# Designing a minibinder for a DUF2019 domain

The DUF2019 domain-containing protein of Butyricimonas virosa presents a largely helical site where aromatic and aliphatic side chains lie among polar and charged ones. A binder must cover the nonpolar surface while leaving the polar groups either a partner or access to water.

Target sequence: MRKIKNVDDAIEKFKIAANDNYECSYNGNYRKSNRAYDDLIQIEKYLFENNALDLLKQLYDDSNLWVRLAAAIAMAPFDDENAFNIVKKMTDGEGLYSFSAKRTLLNWDKLNK

Starting binder, 65 residues: MKKYTLKQITEIAKKAKKFKSSNEAFEYLYEELKKLGFKDLFGFPSRGSDPEEKALSEIAQILLK

Folding the sequences together gives this model.
Amino acid sequence: MRKIKNVDDAIEKFKIAANDNYECSYNGNYRKSNRAYDDLIQIEKYLFENNALDLLKQLYDDSNLWVRLAAAIAMAPFDDENAFNIVKKMTDGEGLYSFSAKRTLLNWDKLNK
Amino acid sequence: MKKYTLKQITEIAKKAKKFKSSNEAFEYLYEELKKLGFKDLFGFPSRGSDPEEKALSEIAQILLK
Repeated sequence: MRKIKNVDDAIEKFKIAANDNYECSYNGNYRKSNRAYDDLIQIEKYLFENNALDLLKQLYDDSNLWVRLAAAIAMAPFDDENAFNIVKKMTDGEGLYSFSAKRTLLNWDKLNK
Repeated sequence: MKKYTLKQITEIAKKAKKFKSSNEAFEYLYEELKKLGFKDLFGFPSRGSDPEEKALSEIAQILLK
């Protein structure tokens, strides 16, 4: 990942990394999946250190469901009720998004210790 | 470390697919993978190279087709 320039750049990079992590994990591109995971960790740290982590709430209704899911997971310790409801609604669907959402809810308590 | 084979994973996925309810299929899958020693079935962003994630990727492809 190229250096994060500012908060707006961090949000855009978060969307890319969230999509790449989930998509590449499920399609077997593990090198790209691992890189995207490492990028997500760096982006979340950057947003937290810049008092901008709350901006991830803007992604709760993103058109990309992988972005939506990743944002809810990142916000779980800070916005538990809203984040939980986002993921719970995704479990009603079909396919890989719903499969990931169901796995996430199964382990929800581990996100907010 | 836990040991499992692609054949074991495939058989578990095939049985899970036979349930009428996707929730029942998921519960069956969760319990069977725990018996094989899977520690976590996280849906969080993770390293896709994790052996458990590789197995879950294979299950998802079988179960969702």

All structures and binding effects here are predictions, not experimental findings. Each variant is built on the incumbent, the best design so far, and its replacements carry forward only if it displaces that design.

## Asp50Glu+Leu64Glu

The Asp50Glu+Leu64Glu variant is predicted to gain a great deal of affinity and becomes the incumbent. In binder helix 3, Glu50 just reaches target Tyr30, whereas aspartate had no stable partner. Glu64 keeps leucine's contact with target Leu96 but leaves Gly95.

The binder's loop also settles differently: Phe42 leaves target Asn107 and Lys110 and meets Phe99, while binder Phe44 moves into a pocket lined by target Asn21, Tyr22, Trp66, Leu69 and Ala70. This repacking may explain the gain, but neither replacement can be credited alone.

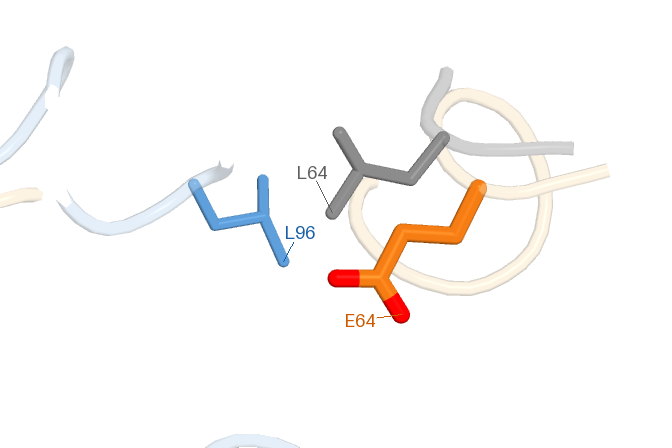
Leu64Glu beside target Leu96, with the old binder laid onto the new pose, the old side chain gray, the new one orange and the target blue. Here and below, any dashes link polar atoms that lie close in one sampled model; the text goes by what most predictions agree on, which may be fewer bonds.

## Leu29Ile+Phe44Pro

With Leu29Ile+Phe44Pro on the binder, computed affinity falls far below the incumbent's, and no reliable bound structure emerges. In the incumbent, Leu29 of helix 2 rests on target Phe99, and Phe44 occupies the pocket. Proline removes the aromatic ring and constrains the loop, plausibly spoiling that fit.

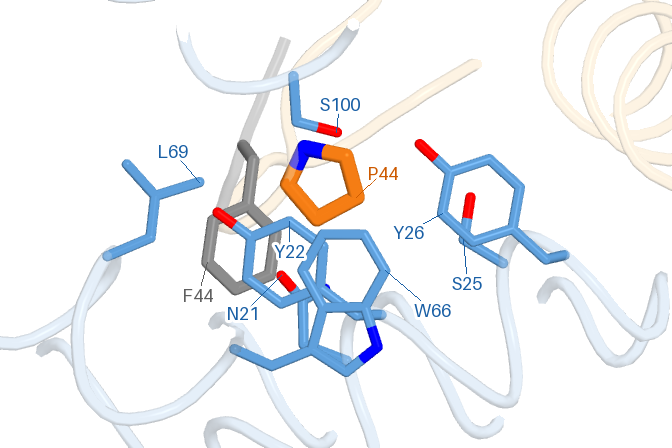
Phe44Pro among target Asn21, Tyr22, Trp66 and Leu69.

## Ser22Lys+Leu29Met+Glu53Met+Leu56Phe

For Ser22Lys+Leu29Met+Glu53Met+Leu56Phe, the prediction is a binder likely looser than the incumbent. In helix 2, Lys22 loses serine's hydrogen bond to target Lys102, and Met29 leaves target Phe99. In helix 3, Met53 still lies against target Ser25 and Tyr30 but lacks glutamate's hydrogen bond to Ser25, while Phe56 trades target Tyr26 for Ser25 and Leu96. The new contacts apparently do not repay the losses.

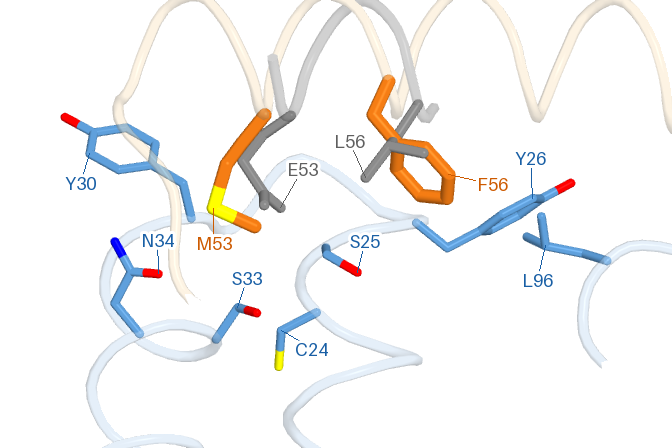
Glu53Met and Leu56Phe near target Ser25, Tyr26, Tyr30 and Leu96.

## Phe44Tyr+Glu50His+Ser57Thr+Glu64Lys

The Phe44Tyr+Glu50His+Ser57Thr+Glu64Lys variant is expected to lose much affinity, and its placement is uncertain. Tyrosine would bring a hydroxyl into a largely nonpolar pocket, which may be costly. However, the helix 3 replacements also alter residues that touch target Tyr30, hydrogen-bond to the target's Tyr26 backbone and lie against its Leu96.

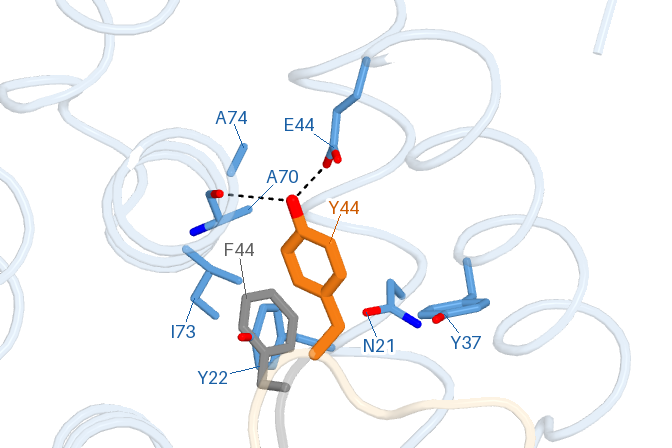
Phe44Tyr among target Tyr22, Tyr37, Ala70 and Ile73.

## Arg47Gln+Leu56Arg+Ala60Met+Glu64Arg

With Arg47Gln+Leu56Arg+Ala60Met+Glu64Arg, modelled affinity drops sharply, and there is no dependable complex to inspect. Neutral glutamine cannot reproduce the salt bridge from the binder's loop residue Arg47 to target Asp38. The larger side chains in helix 3 may also crowd target Tyr26 and Leu96.

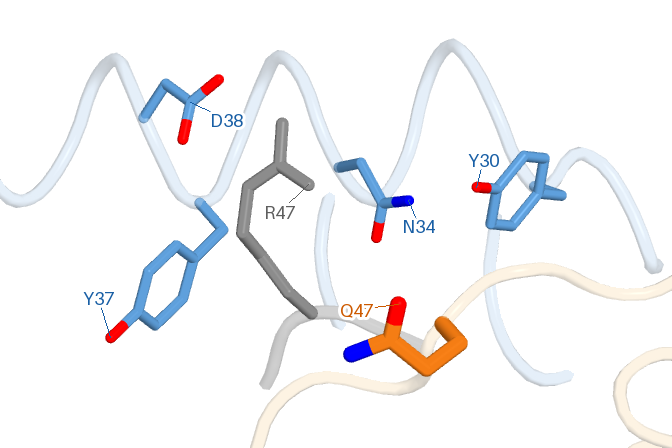
Arg47Gln near target Asn34, Tyr37 and Asp38, with the variant laid onto the earlier pose.

## Ser22Leu+Phe42Tyr

For Ser22Leu+Phe42Tyr, the predicted binder is likely far looser than the incumbent. Leucine cannot make serine's hydrogen bond to target Lys102. Binder Tyr42 stays against target Arg103 but loses phenylalanine's contact with target Phe99 and its backbone hydrogen bond to Ser100. Either replacement could be responsible.

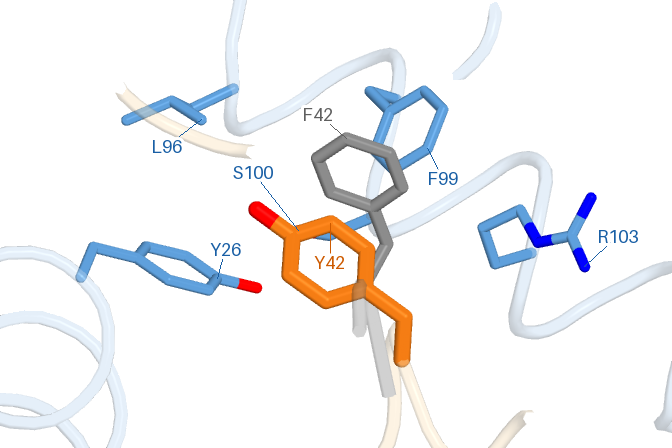
Phe42Tyr beside target Phe99, Ser100 and Arg103.

## Phe26Gly+Asp40Asn+Ser46Lys+Glu64Gln

The Phe26Gly+Asp40Asn+Ser46Lys+Glu64Gln variant is predicted to lose affinity heavily and cannot be placed with confidence. Glycine deletes a helix 2 ring that spans target Phe99, Lys102, Arg103 and Leu106, and Asn40 removes the loop charge that pairs with target Arg103. Both look costly, though the other replacements may disturb a backbone hydrogen bond to target Asn21 and the packing against Leu96.

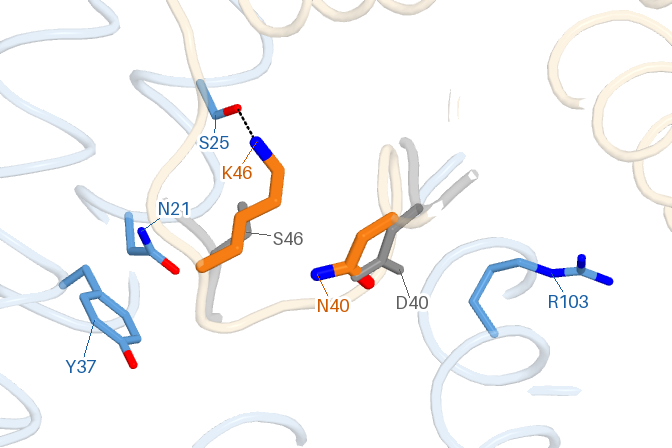
Ser46Lys and Asp40Asn with target Asn21, Ser25, Tyr37 and Arg103.

## Asp40Gln+Phe42Tyr+Pro45Ile+Arg47Lys

With Asp40Gln+Phe42Tyr+Pro45Ile+Arg47Lys, computed affinity decreases greatly, and the bound geometry is unresolved. All four lie in the binder's loop. Gln40 lacks the charge to pair with target Arg103, and Ile45 replaces a rigid ring seated on target Tyr37, Leu40 and Ile73. The loop may no longer hold a complementary shape.

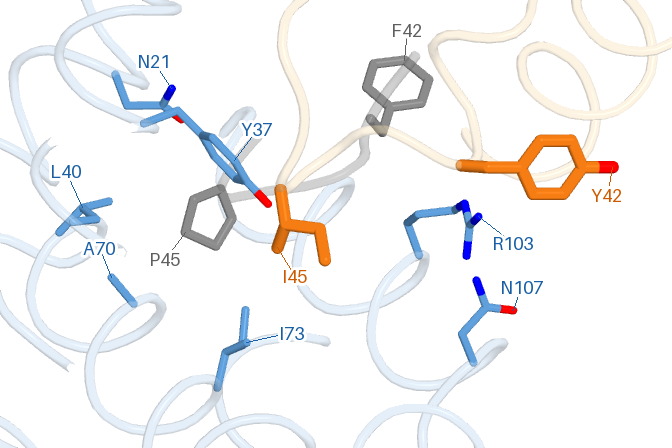
Phe42Tyr and Pro45Ile near target Tyr37, Leu40, Ile73 and Arg103, with the variant laid onto the earlier pose.

## Arg47Phe+Glu64Tyr

For Arg47Phe+Glu64Tyr, the modelled outcome is a binder likely much looser. Phe47 retains contact with target Asn34 and Tyr37 but forfeits the salt bridge to Asp38. Tyr64 extends from target Leu96 onto Gly95 and Phe99, while binder Asp40 loses its bridge to target Arg103. Broader aromatic packing seems a poor exchange for these charge pairs.

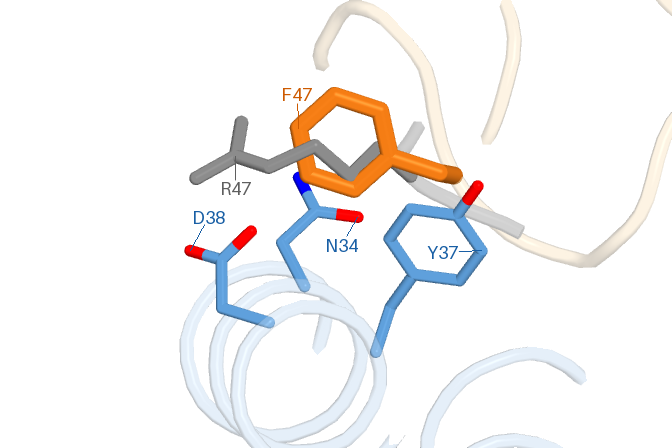
Arg47Phe beside target Asn34, Tyr37 and Asp38.

## Leu63Ile

The Leu63Ile variant is expected to keep about the same affinity, so the incumbent stays. Both isomers reach from helix 3 to target Leu96 and Phe99, suggesting that this nonpolar patch tolerates a change in branching.

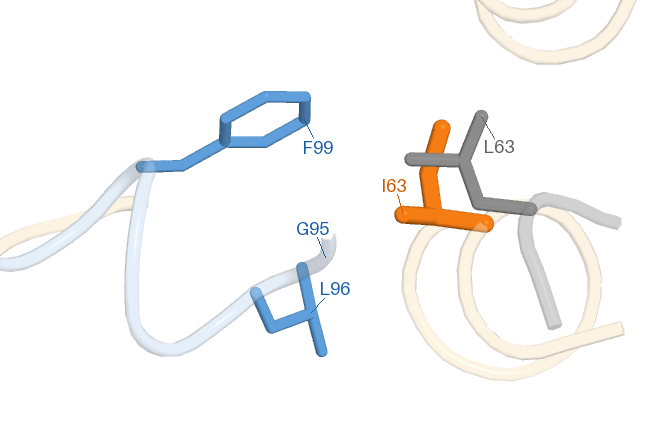
Leu63Ile beside target Gly95, Leu96 and Phe99.

## Gln61Lys

With Gln61Lys on the binder, predicted affinity increases, making this the incumbent. Neither side chain at this helix 3 position engages the target steadily, so direct contacts do not explain the gain. The effect may be indirect: binder Glu53 gains a hydrogen bond to target Ser33, and binder Leu56 now meets target Ser25.

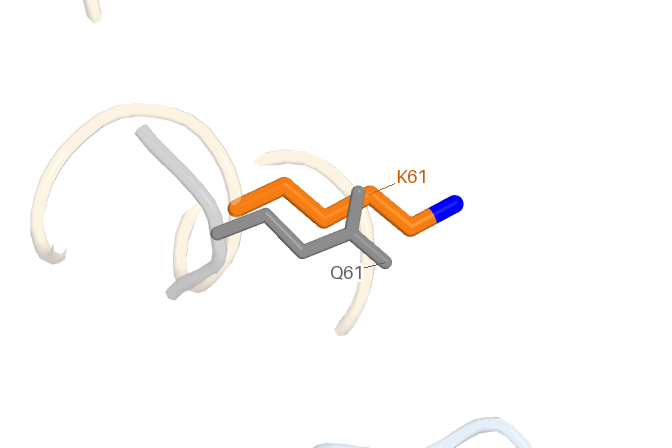
Gln61Lys, with no target residue close enough to be drawn.

## Arg47Lys+Gly48Leu+Glu53Ile+Ala60Gly

For Arg47Lys+Gly48Leu+Glu53Ile+Ala60Gly, the prediction is a binder likely tighter than the incumbent, and all four replacements carry forward. Lys47 preserves the salt bridge to target Asp38 and the packing against Asn34 and Tyr37. Leu48 keeps glycine's backbone hydrogen bond to target Asn34.

Ile53 gives up hydrogen bonds to target Ser25 and Ser33 but still covers Ser25, Gly28 and Tyr30, perhaps sparing the cost of stripping water from a carboxylate. Gly60 only grazes target Tyr26, where alanine rested, and binder Ser57 now lies against that residue. The individual contributions cannot be separated.

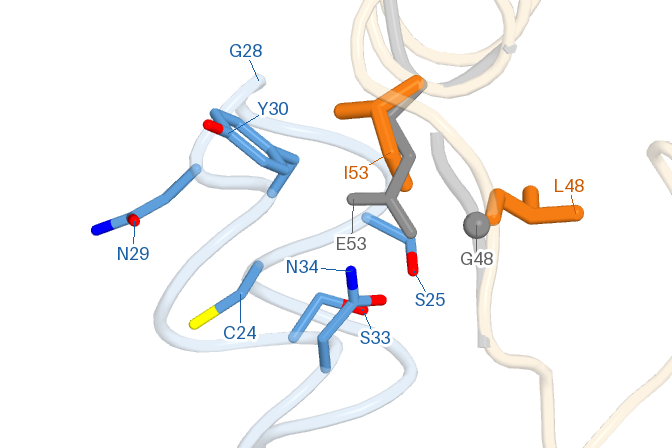
Glu53Ile and Gly48Leu near target Ser25, Gly28, Tyr30 and Asn34.

## Phe26Leu+Leu29Ile+Phe44Leu+Leu48Lys

The Phe26Leu+Leu29Ile+Phe44Leu+Leu48Lys variant is predicted to lose much affinity, and the binder shifts on the target. Leu26 slides toward target Gly95 and Leu96, Ile29 leaves target Phe99, and Leu44 abandons the pocket for target Thr104, Asn107 and Leu111. Lys48 keeps the backbone bond to target Asn34. Leucine is hydrophobic, but probably cannot match the shape of the rings it replaces.

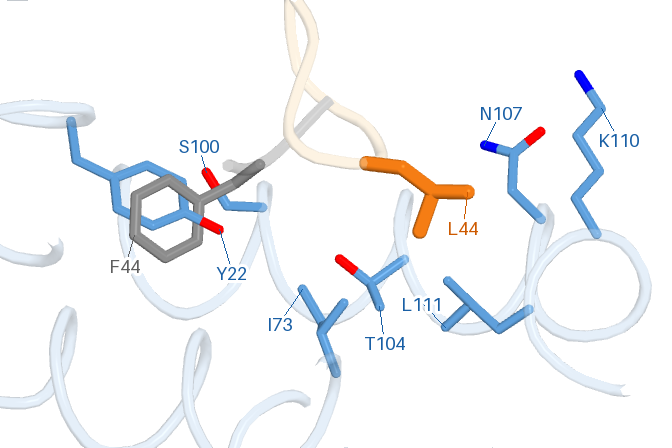
Phe44Leu with target Tyr22, Thr104, Asn107 and Leu111.

## Phe26Tyr+Ser57Thr

With Phe26Tyr+Ser57Thr, computed affinity falls steeply, and the binder again moves. Its new tyrosine keeps target Phe99 but exchanges Lys102, Arg103 and Leu106 for Gly95 and Leu96. Binder Thr57 leaves target Tyr26 for Gly28 and a backbone hydrogen bond to target Tyr30. An added hydroxyl or methyl group may be enough to upset a close fit.

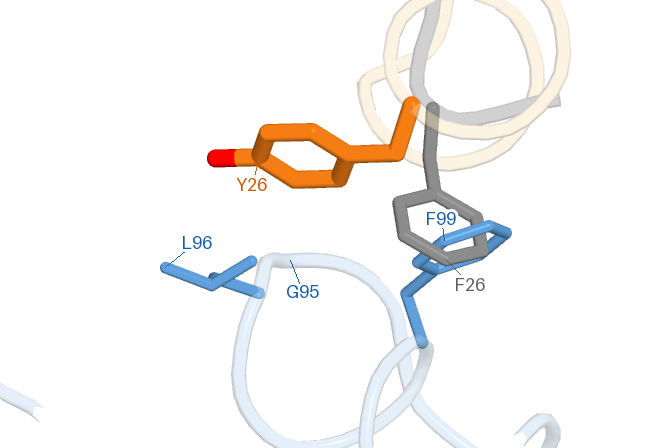
Phe26Tyr near target Gly95, Leu96 and Phe99, with the old binder laid onto the new pose.

## Pro45Gly

For Pro45Gly, the modelled binder is likely far looser. Glycine makes a backbone hydrogen bond to target Tyr37 but loses proline's packing against Tyr37, Leu40 and Ile73. Binder Ser46 also loses its backbone bond to target Asn21. Proline probably supplies both nonpolar surface and loop rigidity.

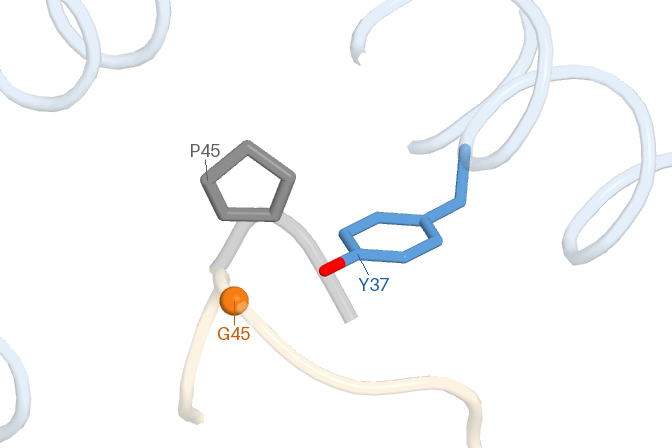
Pro45Gly beside target Tyr37, with the old binder laid onto the new pose.

## Phe44Asn

The Phe44Asn variant is expected to lose a great deal of affinity. Of the pocket residues surrounding phenylalanine, the smaller, polar asparagine touches only target Trp66. This lone replacement isolates position 44 and supports the inference that the pocket needs a large nonpolar ring.

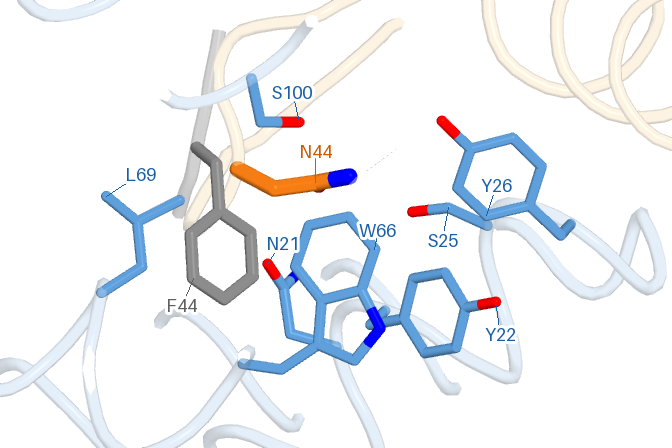
Phe44Asn among target Asn21, Tyr22, Trp66 and Leu69.

## Phe42Ser+Ile53Phe

With Phe42Ser+Ile53Phe, predicted affinity is far below the incumbent's. Ser42 leaves target Phe99, Ser100 and Arg103 for Thr104 and Asn107, and binder Asp40 loses its salt bridge. Phe53 spreads onto target Cys24, Ser33 and Asn34, but this wider reach apparently cannot compensate for the rearranged loop.

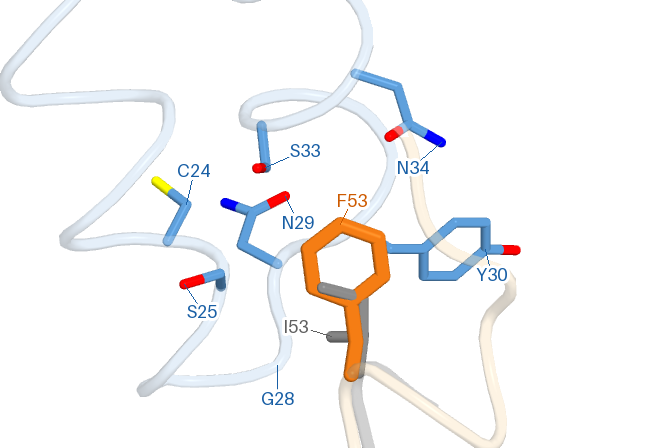
Ile53Phe among target Cys24, Ser25, Tyr30, Ser33 and Asn34.

## Phe26Trp+Gly43Trp+Glu50Leu+Gly60Met

For Phe26Trp+Gly43Trp+Glu50Leu+Gly60Met, the computed outcome is a binder likely much looser. Where the glycines made only glancing contact, Trp43 engages target Arg103, Thr104 and Asn107, and Met60 covers target Tyr26 and Leu96. Leu50 stays on target Tyr30. Yet Trp26 slips toward target Gly95 and Leu96, and binder Ser22 and Leu29 lose target Lys102 and Phe99, respectively. The added bulk may unseat helix 2.

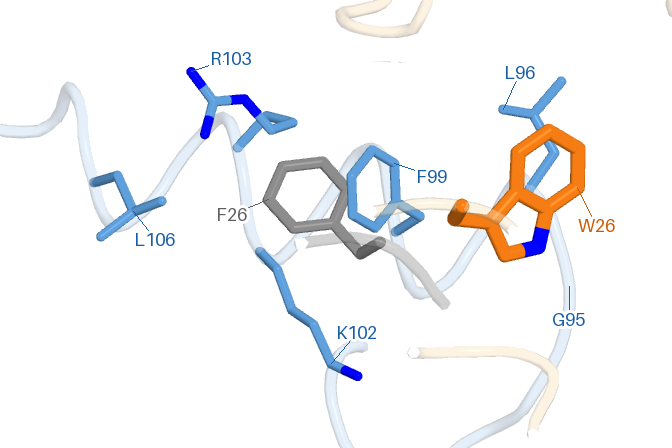
Phe26Trp with target Gly95, Leu96, Phe99, Lys102, Arg103 and Leu106.

## Phe42Tyr+Glu50Asn

The Phe42Tyr+Glu50Asn variant is predicted to lose affinity heavily. Tyr42 keeps target Phe99, Ser100 and Arg103, and Asn50 keeps target Tyr30, so their own contacts do not explain the loss. The cause may lie along the loop, where binder Phe44 withdraws from target Leu69 and Ala70, and binder Pro45 from target Ile73.

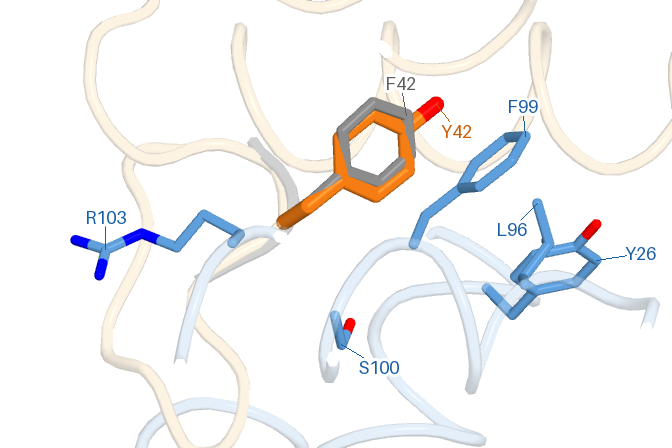
Phe42Tyr with target Tyr26, Leu96, Phe99, Ser100 and Arg103.

## What this target wants from a binder

The best design carries Arg47Lys+Gly48Leu+Asp50Glu+Glu53Ile+Ala60Gly+Gln61Lys+Leu64Glu. It is predicted to bind far better than the start, through a confidently modelled interface.

Final sequence: MKKYTLKQITEIAKKAKKFKSSNEAFEYLYEELKKLGFKDLFGFPSKLSEPEIKALSEIGKILEK

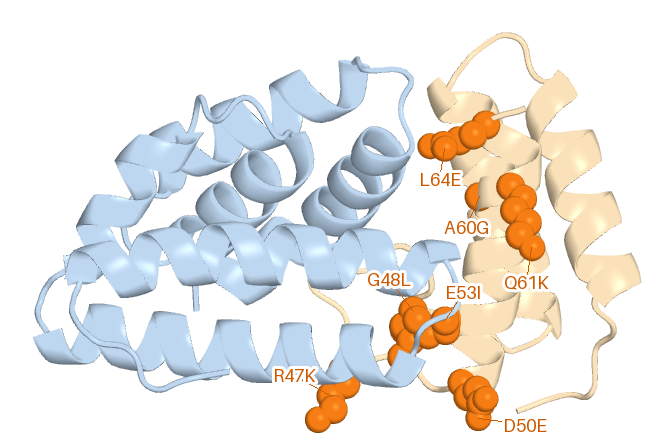
The final complex, with the target pale blue, the binder pale orange and the side chains that differ from the start as orange spheres.

The predictions favor a binder loop with phenylalanine at 44, in the pocket around target Trp66, and proline at 45, against target Tyr37, Leu40 and Ile73. Single replacements support both. Combined replacements suggest keeping Phe42 and the flanking charge pairs: binder Asp40 with target Arg103, and lysine or arginine at 47 with target Asp38.

In binder helix 2, also on combined evidence, they favor Phe26 and Leu29 against target Phe99, with Ser22 hydrogen-bonded to target Lys102. Helix 3 allows more change. It accepts isoleucine at 53, glycine at 60 and either leucine or isoleucine at 63, and it benefits from Lys61 and from Glu50 and Glu64 together.

The predictions discourage removing the loop's charge pairs or its proline, and treating similar side chains as substitutes for Phe26, Phe42 or Phe44. Every variant that replaces one of these rings, even with tyrosine, is predicted to bind far more weakly.